Side-chain replacements in a minibinder against an SGNH domain-containing protein

The surface covered by the binder, on the SGNH domain-containing protein of Dermacoccus sp. 147Ba, comprised an exposed strand edge, an adjacent helix and nearby loops. The starting design, a 63-residue minibinder, paired its third strand with that edge and laid its helix against the target's. All structures and binding outcomes here were predicted by computation, and none came from an experiment.

Target sequence: MKSSNAKVVVWSMGGWDVYDHYVDGKVLKEQSPEYARYYRSRLEKGLAAFGPKTQVFIPKVACYDQPKFEVEGQDLALDRNDPARAKALNAIIDDFAKAHSDRVHAVDPSSWLCKDGKPIEKIDGKVVREDGVHYTSDGAKKFWAWLMPQLKSHL

Starting binder sequence: RLLVTIVLYRSNPNGKRKIKKLVEKEVDEDEVVDVAAAAVAEFEEEEDGEDASFALIVKIQPV

Folding the sequences together gives this model.
């Protein structure tokens, strides 16, 4: 199977993972043990699908700073920008990588996306995340240029 | 040469899956950044209002 023979996988998850999830008729609070178990179970299933020798790189979430984003009277930016939620999600990712240290590598884009816990809007005069969440084309190039040297020892 | 496969993965708690192959291409090492970065723009397609997880998966293997 082609996917099971990959040397390296970069597994980028979306920014919706810092929100509470509705699962099987229940709200799982993002900072709860129930959420951590649910999210970890999802990670374990995904890892099993990549093949036993595949090296898996998971970028952590970094200093979201989304402008006000109202859906049905709720400002979704409040939770997305909450550093406690990012910390909780990143702890789940770090624990997963530690448990699978032979195969799973957490990488932390906050090293270049953030300064003192706040997002850097421009690098070399170019906007990297226009809405404080999603990479621009230039931001994506900087992300991959930063990431690629970390992957090379596994290729 | 490296084979780069880029997949957009969407899963929800009801077991329903969507897998969309965005790229499958043989490239030189110095082209990986450009190919992977270009796929990010297509990843920004998100569906609101569903219990779903989104992932961009970039697979790299020697040819």
């Amino acid at each position: 199977m082609k996917s099971s023979n990959a040397k390296v996988v970069v597994w980028s998850m979306g920014g919706w993972d810092v929100y509470d999830h509705y699962v099987d008729g229940k709200v799982l609070k993002e900072q709860s043990p129930e959420y951590a178990r649910y999210y970890r179970s999802r990670l374990e299933k995904g890892l099993a699908a990549f093949g036993p020798k595949t090296q898996v790189f998971i970028p952590k979430v970094a200093c979201y700073d989304q402008p006000k984003f109202e859906v049905e009277g709720q400002d979704l930016a409040l939770d997305r920008n909450d550093p406690a939620r990012a910390k909780a999600l990143n702890a789940i990712i770090d624990d997963f990588a530690k448990a699978h240290s032979d195969r799973v590598h957490a990488v932390d884009p906050s090293s270049w996306l953030c300064k003192d816990g706040k997002p850097i809007e421009k690098i070399d005069g170019k906007v990297v995340r226009e809405d404080g969440v999603h990479y621009t084309s230039d931001g994506a190039k900087k992300f991959w240029a930063w990431l690629m040297p970390q992957l090379k020892s596994h290729l | 040469r490296l084979l780069v496969t880029i997949v957009l993965y969407r899963s929800n708690p009801n077991g329903k899956r969507k897998i969309k192959k965005l790229v499958e291409k043989e490239v030189d090492e110095d082209e990986v950044v450009d190919v992977a970065a270009a796929a990010v723009a297509e990843f920004e397609e998100e569906e609101d209002g569903e219990d779903a997880s989104f992932a961009l998966i970039v697979k790299i293997q020697p040819v």

Each mutant was built on and compared with the incumbent, the best design up to that point. Replacements were always in the binder, and the residues named as their contact partners belong to the target.

The first mutant, p.Asp48Leu, altered a helix residue that only grazed the target's Trp16. The calculation strongly favored it, and it became the incumbent. Leu48 packed on His134, while the binder's Glu47 gained contact with Gly14 and hydrogen bonds to Gly15 and Trp16. Removing a charge from an acidic stretch may have helped the end of the helix settle against the target.

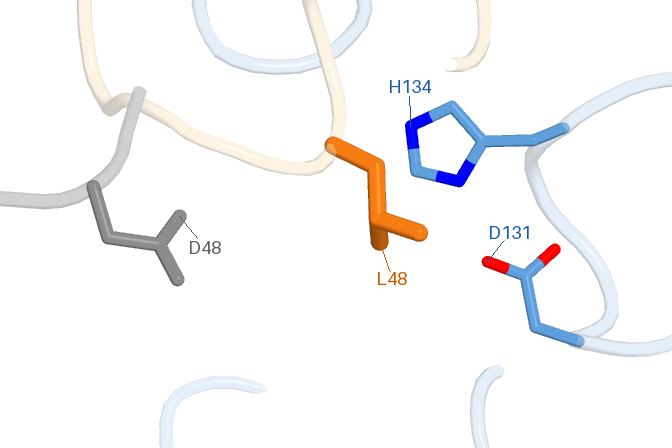
The p.Asp48Leu site near target Asp131 and His134, with the old binder laid onto the new pose (old side chain gray, new orange, target residues blue). Dashes in these pictures mark polar contacts in a single prediction; the text counts only contacts that most of the models share.

In p.Glu44Gln/p.Lys59Thr, the helical glutamate had packed on His134 and Tyr135 and hydrogen-bonded to the latter's backbone, and the strand lysine had touched Val9. A predicted gain followed, and both replacements were kept. Gln44 preserved the hydrogen bond without a charge, and Thr59 packed on Lys7 and Val9. Threonine suits strands and would avoid repelling Lys7, although neither replacement was tested alone. The binder's Glu29 gained a salt bridge to Lys152, while its Leu48 lost touch with His134.

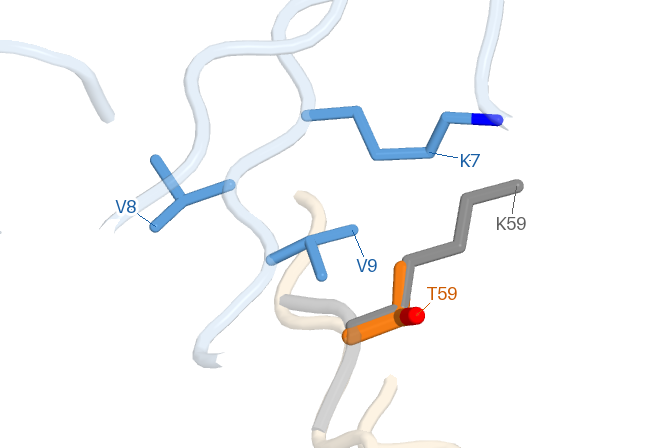
The p.Lys59Thr site with target Lys7, Val8 and Val9.

The mutant p.Gln44Trp/p.Val58Leu changed that hydrogen-bonding glutamine and a strand valine that paired with the backbone of Val10 and rested on Trp144. It was strongly disfavored and was discarded. Trp44 packed on His134 and Tyr135 but made no hydrogen bond, and Leu58 kept the pairing while adding packing on Val10. The missing bond or crowding by either larger side chain could have been responsible.

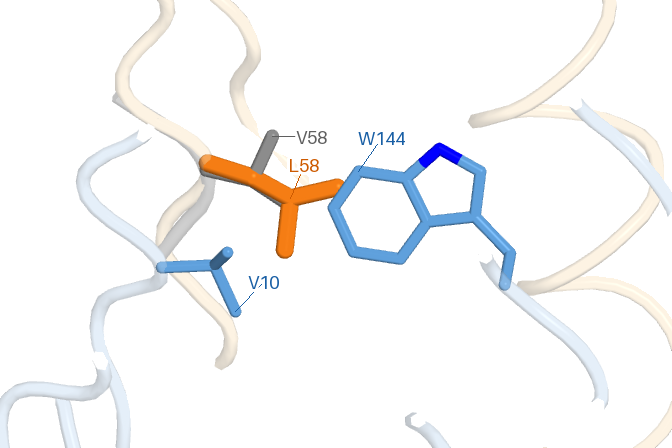
The p.Val58Leu site with target Val10 and Trp144.

Next, p.Val33Ile/p.Ala36Ser/p.Ala41Met changed the binder's helix, where Val33 had packed on Lys141, Trp144 and Ala145, Ala36 had touched Trp144, and Ala41 had no stable partner. The calculation favored this mutant, which became the incumbent. Ile33 and Ser36 kept the same partners, while Met41 reached Tyr135, Thr136 and Ser137. A long, flexible side chain covering unused surface was a plausible explanation, but its share could not be separated.

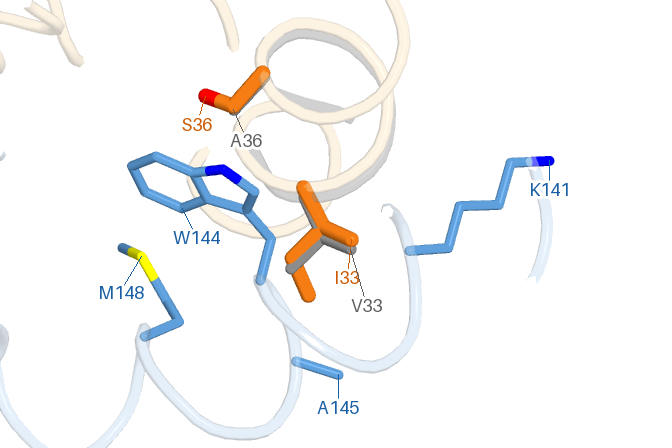
The p.Val33Ile/p.Ala36Ser sites with target Lys141, Trp144, Ala145 and Met148.

Before p.Arg17Lys/p.Ala55Asp/p.Gln61Arg, the loop arginine had no lasting target contact, Ala55 brushed Trp11 and Ser12, and Gln61 packed on Lys7. The prediction was essentially unchanged, so the incumbent stayed. Asp55 hydrogen-bonded to Trp11 and formed a salt bridge with Arg42, but lay near the target's like-charged Asp17, which may have cancelled the benefit. The binder's Lys17 remained unengaged, and Arg61 hardly reached Lys7.

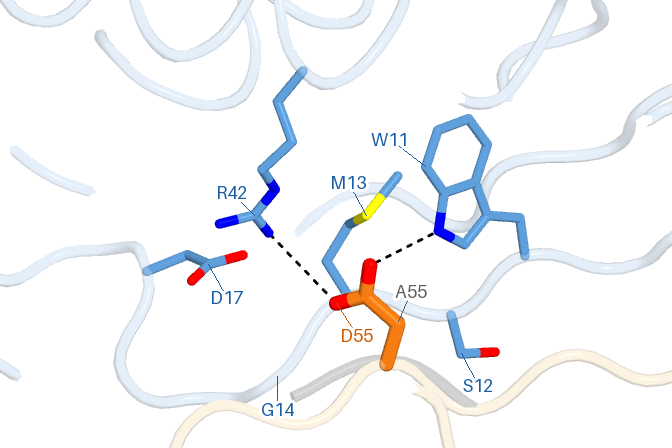
The p.Ala55Asp site with target Trp11, Asp17 and Arg42.

The single replacement p.Val32Ile enlarged a helix residue lying on Met148. It brought neither a predicted gain nor a loss and was not retained. Ile32 additionally reached Trp144, but the binder's Ile60 lost that partner and its Pro62 lost Leu155, suggesting that packing had merely been redistributed.

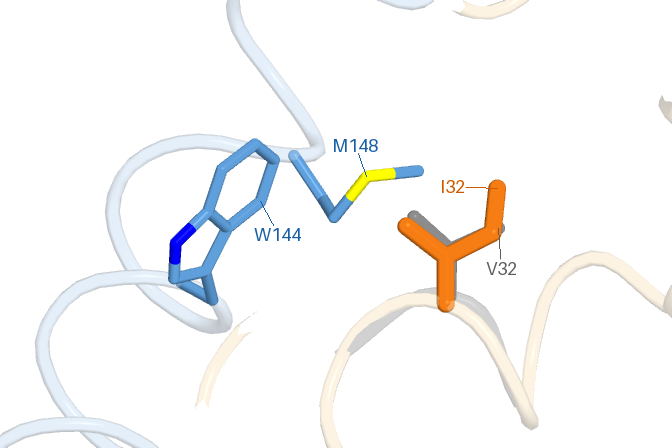
The p.Val32Ile site with target Trp144 and Met148.

Two loop residues changed in p.Glu50Pro/p.Ser53Leu: a glutamate without a regular partner, and a serine hydrogen-bonded to Asp17, His21 and Arg42. The calculation showed no real preference, and the incumbent stood. Pro50 packed on Trp16 and Tyr19 and made a backbone hydrogen bond to His21, while Leu53 packed on His21, Tyr38, Tyr39 and Arg42. The new packing apparently made up for the serine's bonds without surpassing them.

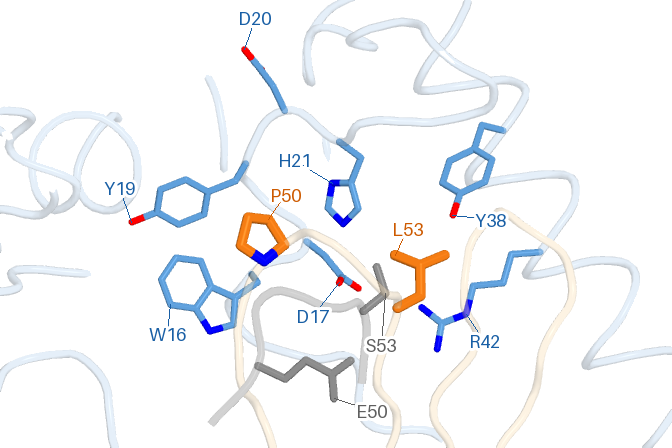
The p.Glu50Pro/p.Ser53Leu sites with target Trp16, Asp17, Tyr19, His21, Tyr38 and Arg42.

In p.Pro13Leu/p.Gln61Trp, the loop proline had rested on Val23 and the strand glutamine on Lys7. The result was a predicted loss, and neither change was kept. Leu13 lay on Tyr22 instead, and Trp61 packed on Asn5 and Lys7. The binder's Asn14 lost its hydrogen bond to Asp24, and its Ser53 lost those to Asp17 and His21. The rigid proline may have helped position its loop, though the tryptophan could also have contributed.

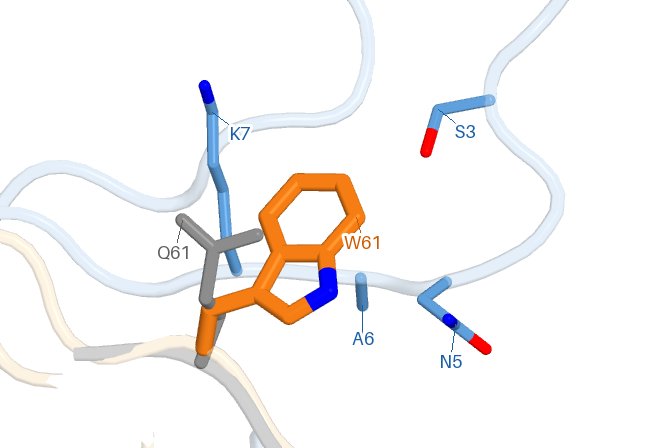
The p.Gln61Trp site with target Asn5 and Lys7.

The pair p.Lys25Arg/p.Glu29Asp replaced a second-strand lysine that had no persistent target contact and the glutamate bridged to Lys152. Predicted binding held level, and the mutant was set aside. Neither new residue engaged the target consistently, implying that the salt bridge contributed little.

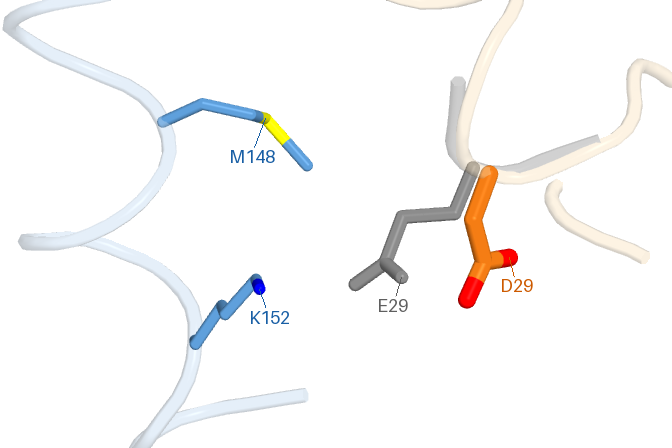
The p.Glu29Asp site with target Met148 and Lys152.

With p.Ile33Val/p.Glu47Asp/p.Pro62Tyr, the affected contacts were those of Ile33 with Lys141, Trp144 and Ala145, Glu47 with Gly14 and the Gly15 backbone, and Pro62 with Ala6 and Leu155. A large predicted loss ruled this mutant out. Val33 no longer reached Ala145 and Tyr62 lost Ala6, whereas Asp47 kept its partners and added a backbone hydrogen bond to Trp16. Poorer packing may have mattered, but these modest shifts did not readily explain so large a loss.

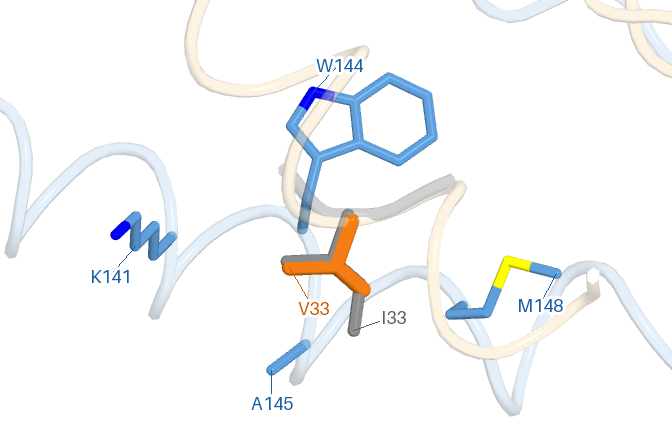
The p.Ile33Val site with target Lys141, Trp144, Ala145 and Met148.

The mutant p.Asp51Ser/p.Ile60Leu/p.Pro62Leu altered a loop aspartate lying on Trp16, a strand isoleucine that paired with Val8 and packed on Trp144 and Leu155, and the proline against Ala6 and Leu155. The calculation rated it about equal to the incumbent, which remained. Ser51 stayed on Trp16, Leu60 kept only the backbone pairing, and Leu62 skimmed the proline's former partners. New binder contacts, from Leu2 to Leu155 and from Glu29 and Ile33 to Met148, may have compensated.

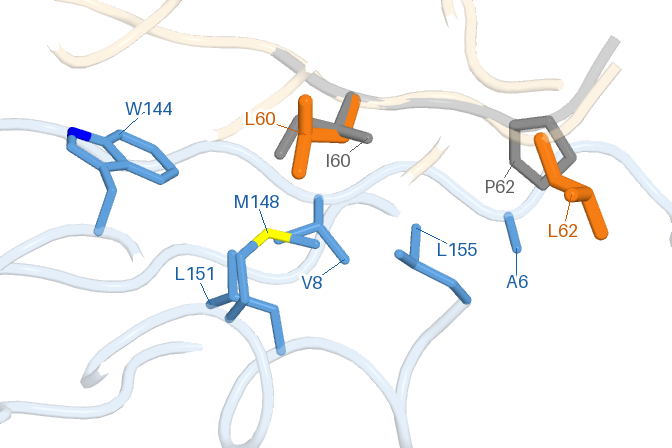
The p.Ile60Leu/p.Pro62Leu sites with target Ala6, Val8, Trp144 and Leu155.

In p.Met41Gln/p.Glu47Asp, the methionine had covered Tyr135, Thr136 and Ser137, and the glutamate had engaged Gly14 and Gly15. This combination was disfavored by the calculation and dropped. Gln41 made only glancing contacts, and Asp47 held none reliably. A more polar residue at 41 and a shorter one at 47 may have loosened the helix, although aspartate had kept its contacts in the earlier mutant.

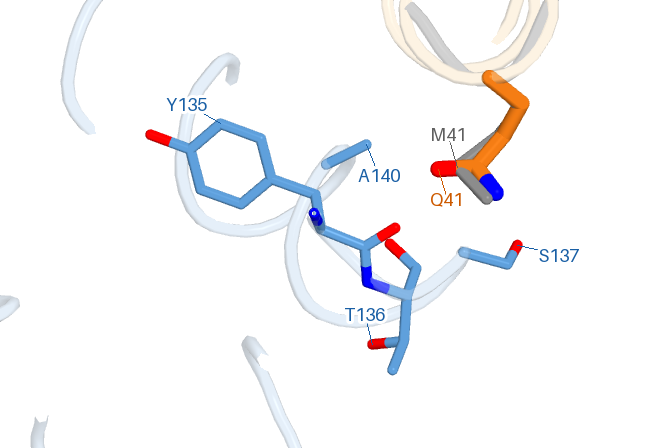
The p.Met41Gln site with target Tyr135, Thr136, Ser137 and Ala140.

Before p.Ser11Glu/p.Ser36Glu/p.Phe43Ile, the binder's loop residue Ser11 lightly touched Arg42, while in its helix Ser36 lay on Trp144 and Phe43 on Gly14. The predicted loss was large, and the incumbent was retained. Glu11 still only brushed Arg42, Glu36 sat against Trp144, and Ile43 lost steady contact. Likely costs were a bulky, charged group on the indole ring and the removal of a flat ring from the glycine's exposed backbone.

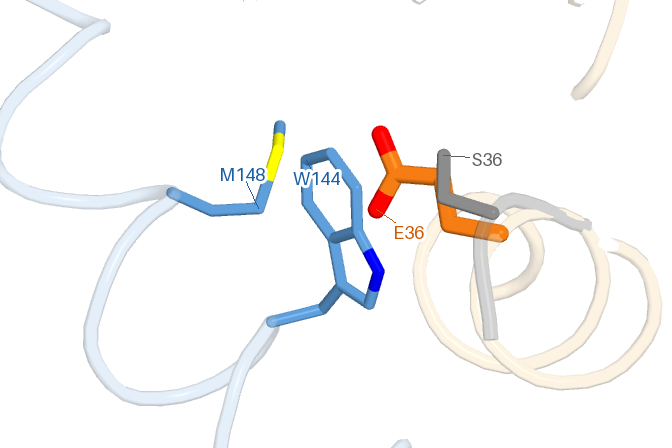
The p.Ser36Glu site with target Trp144 and Met148.

The mutant p.Met41Tyr/p.Val58Leu/p.Gln61Trp enlarged the methionine on Tyr135, Thr136 and Ser137, the valine on Val10 and Trp144, and the glutamine on Lys7. It was heavily disfavored and was not carried forward. The binder could not be placed on the target with confidence, so no contacts could be read to explain the result.

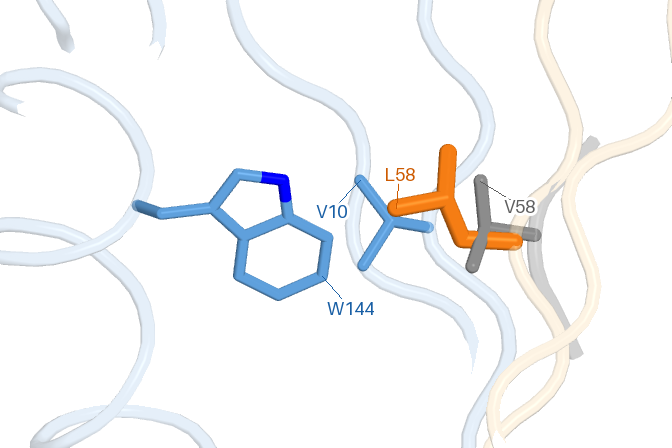
The p.Val58Leu site with target Val10 and Trp144, in an uncertain pose.

In p.Glu29Tyr/p.Val58Leu, the same strand valine was replaced along with the glutamate bridged to Lys152. A large predicted loss left the incumbent in place. Tyr29 packed on Met148 and Lys152 and hydrogen-bonded to the Met148 backbone, and Leu58 packed on Val10 and Trp144. Farther away, the binder's Glu47 lost Gly14 and Gly15, and its Asp51 lost Trp16. Leu58 had now appeared in three heavily disfavored mutants, suggesting that it fitted this site poorly, though it was never tested alone.

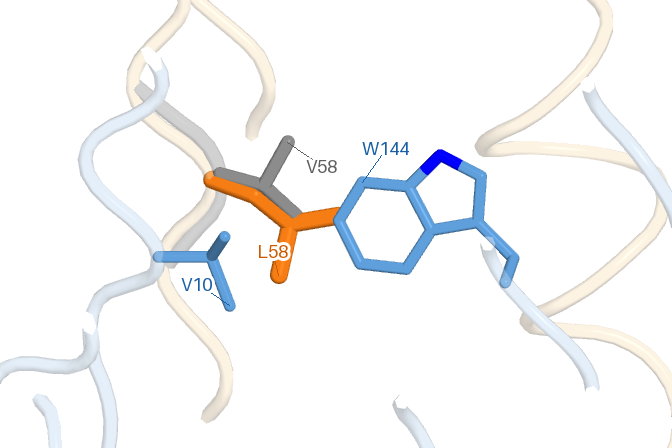
The p.Val58Leu site of this mutant with target Val10 and Trp144.

On its own, p.Glu29Asp shortened the side chain that formed the salt bridge to Lys152. The calculation was indifferent, and the glutamate was kept. Asp29 scarcely touched Met148 and Lys152, supporting the inference that the bridge was dispensable, perhaps because water competes well for exposed charges.

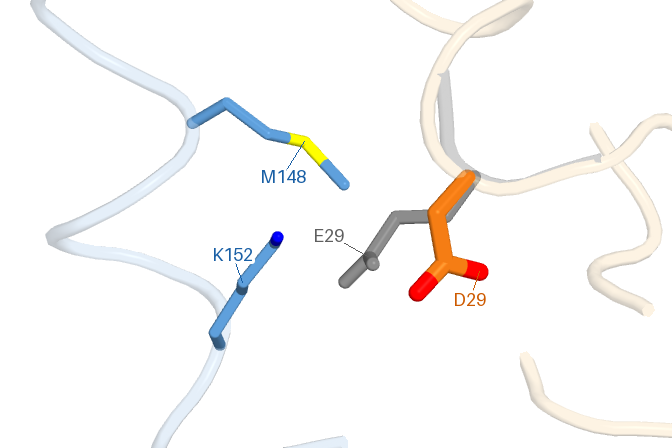
The lone p.Glu29Asp replacement with target Met148 and Lys152.

The mutant p.Glu29Arg/p.Met41Thr/p.Ile60Tyr changed that glutamate, the methionine on Tyr135, Thr136 and Ser137, and the isoleucine that paired with Val8 and packed on Trp144 and Leu155. The calculation strongly disfavored it, and it was rejected. Arg29 lay near the target's like-charged Lys2, Thr41 had no stable contact, and Tyr60 kept the pairing but packed on Trp144, Met148 and Leu151. Repulsion, lost coverage and added bulk were all possible causes.

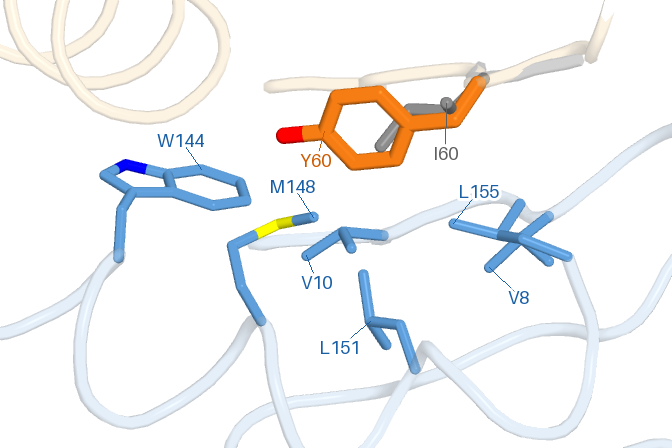
The p.Ile60Tyr site with target Val8, Trp144, Met148, Leu151 and Leu155.

The best design overall was therefore p.Val33Ile/p.Ala36Ser/p.Ala41Met/p.Glu44Gln/p.Asp48Leu/p.Lys59Thr. It was a large predicted gain over the start, and its interface was modelled with confidence.

Final binder sequence: RLLVTIVLYRSNPNGKRKIKKLVEKEVDEDEVIDVSAAAVMEFQEEELGEDASFALIVTIQPV

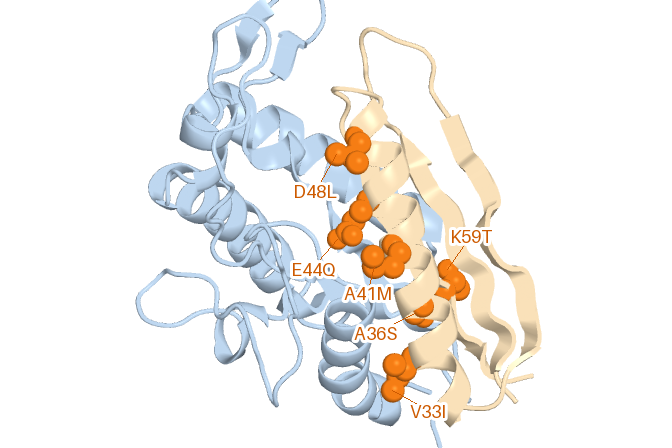
The final complex, with the target pale blue, the binder pale orange and side chains that differ from the start as orange spheres.

Overall, the predictions favored a binder strand paired through positions 54, 56, 58 and 60 with the target's Gly14, Ser12, Val10 and Val8, with compact, branched side chains at 58 and 59 and an aliphatic one at 60. On the binder's helix, they favored aliphatic residues at 32 and 33 and a small residue at 36 around the target's Trp144 and Met148. Further along, they favored methionine at 41 over Tyr135 to Ser137, phenylalanine at 43 on Gly14, and glutamine at 44 and glutamate at 47 for hydrogen bonds to the target's backbone. Leucine in place of aspartate at 48 was the only gain traced to a single replacement.

The salt bridge from position 29 appeared optional, and added contacts at 32, 50, 53 and 55 brought no net predicted gain. The predictions argued against leucine at 58, glutamate at 36, aspartate at 47, giving up Met41 or Phe43, and large aromatic residues at 44 or 60 to 62, although each of these was seen only alongside other replacements.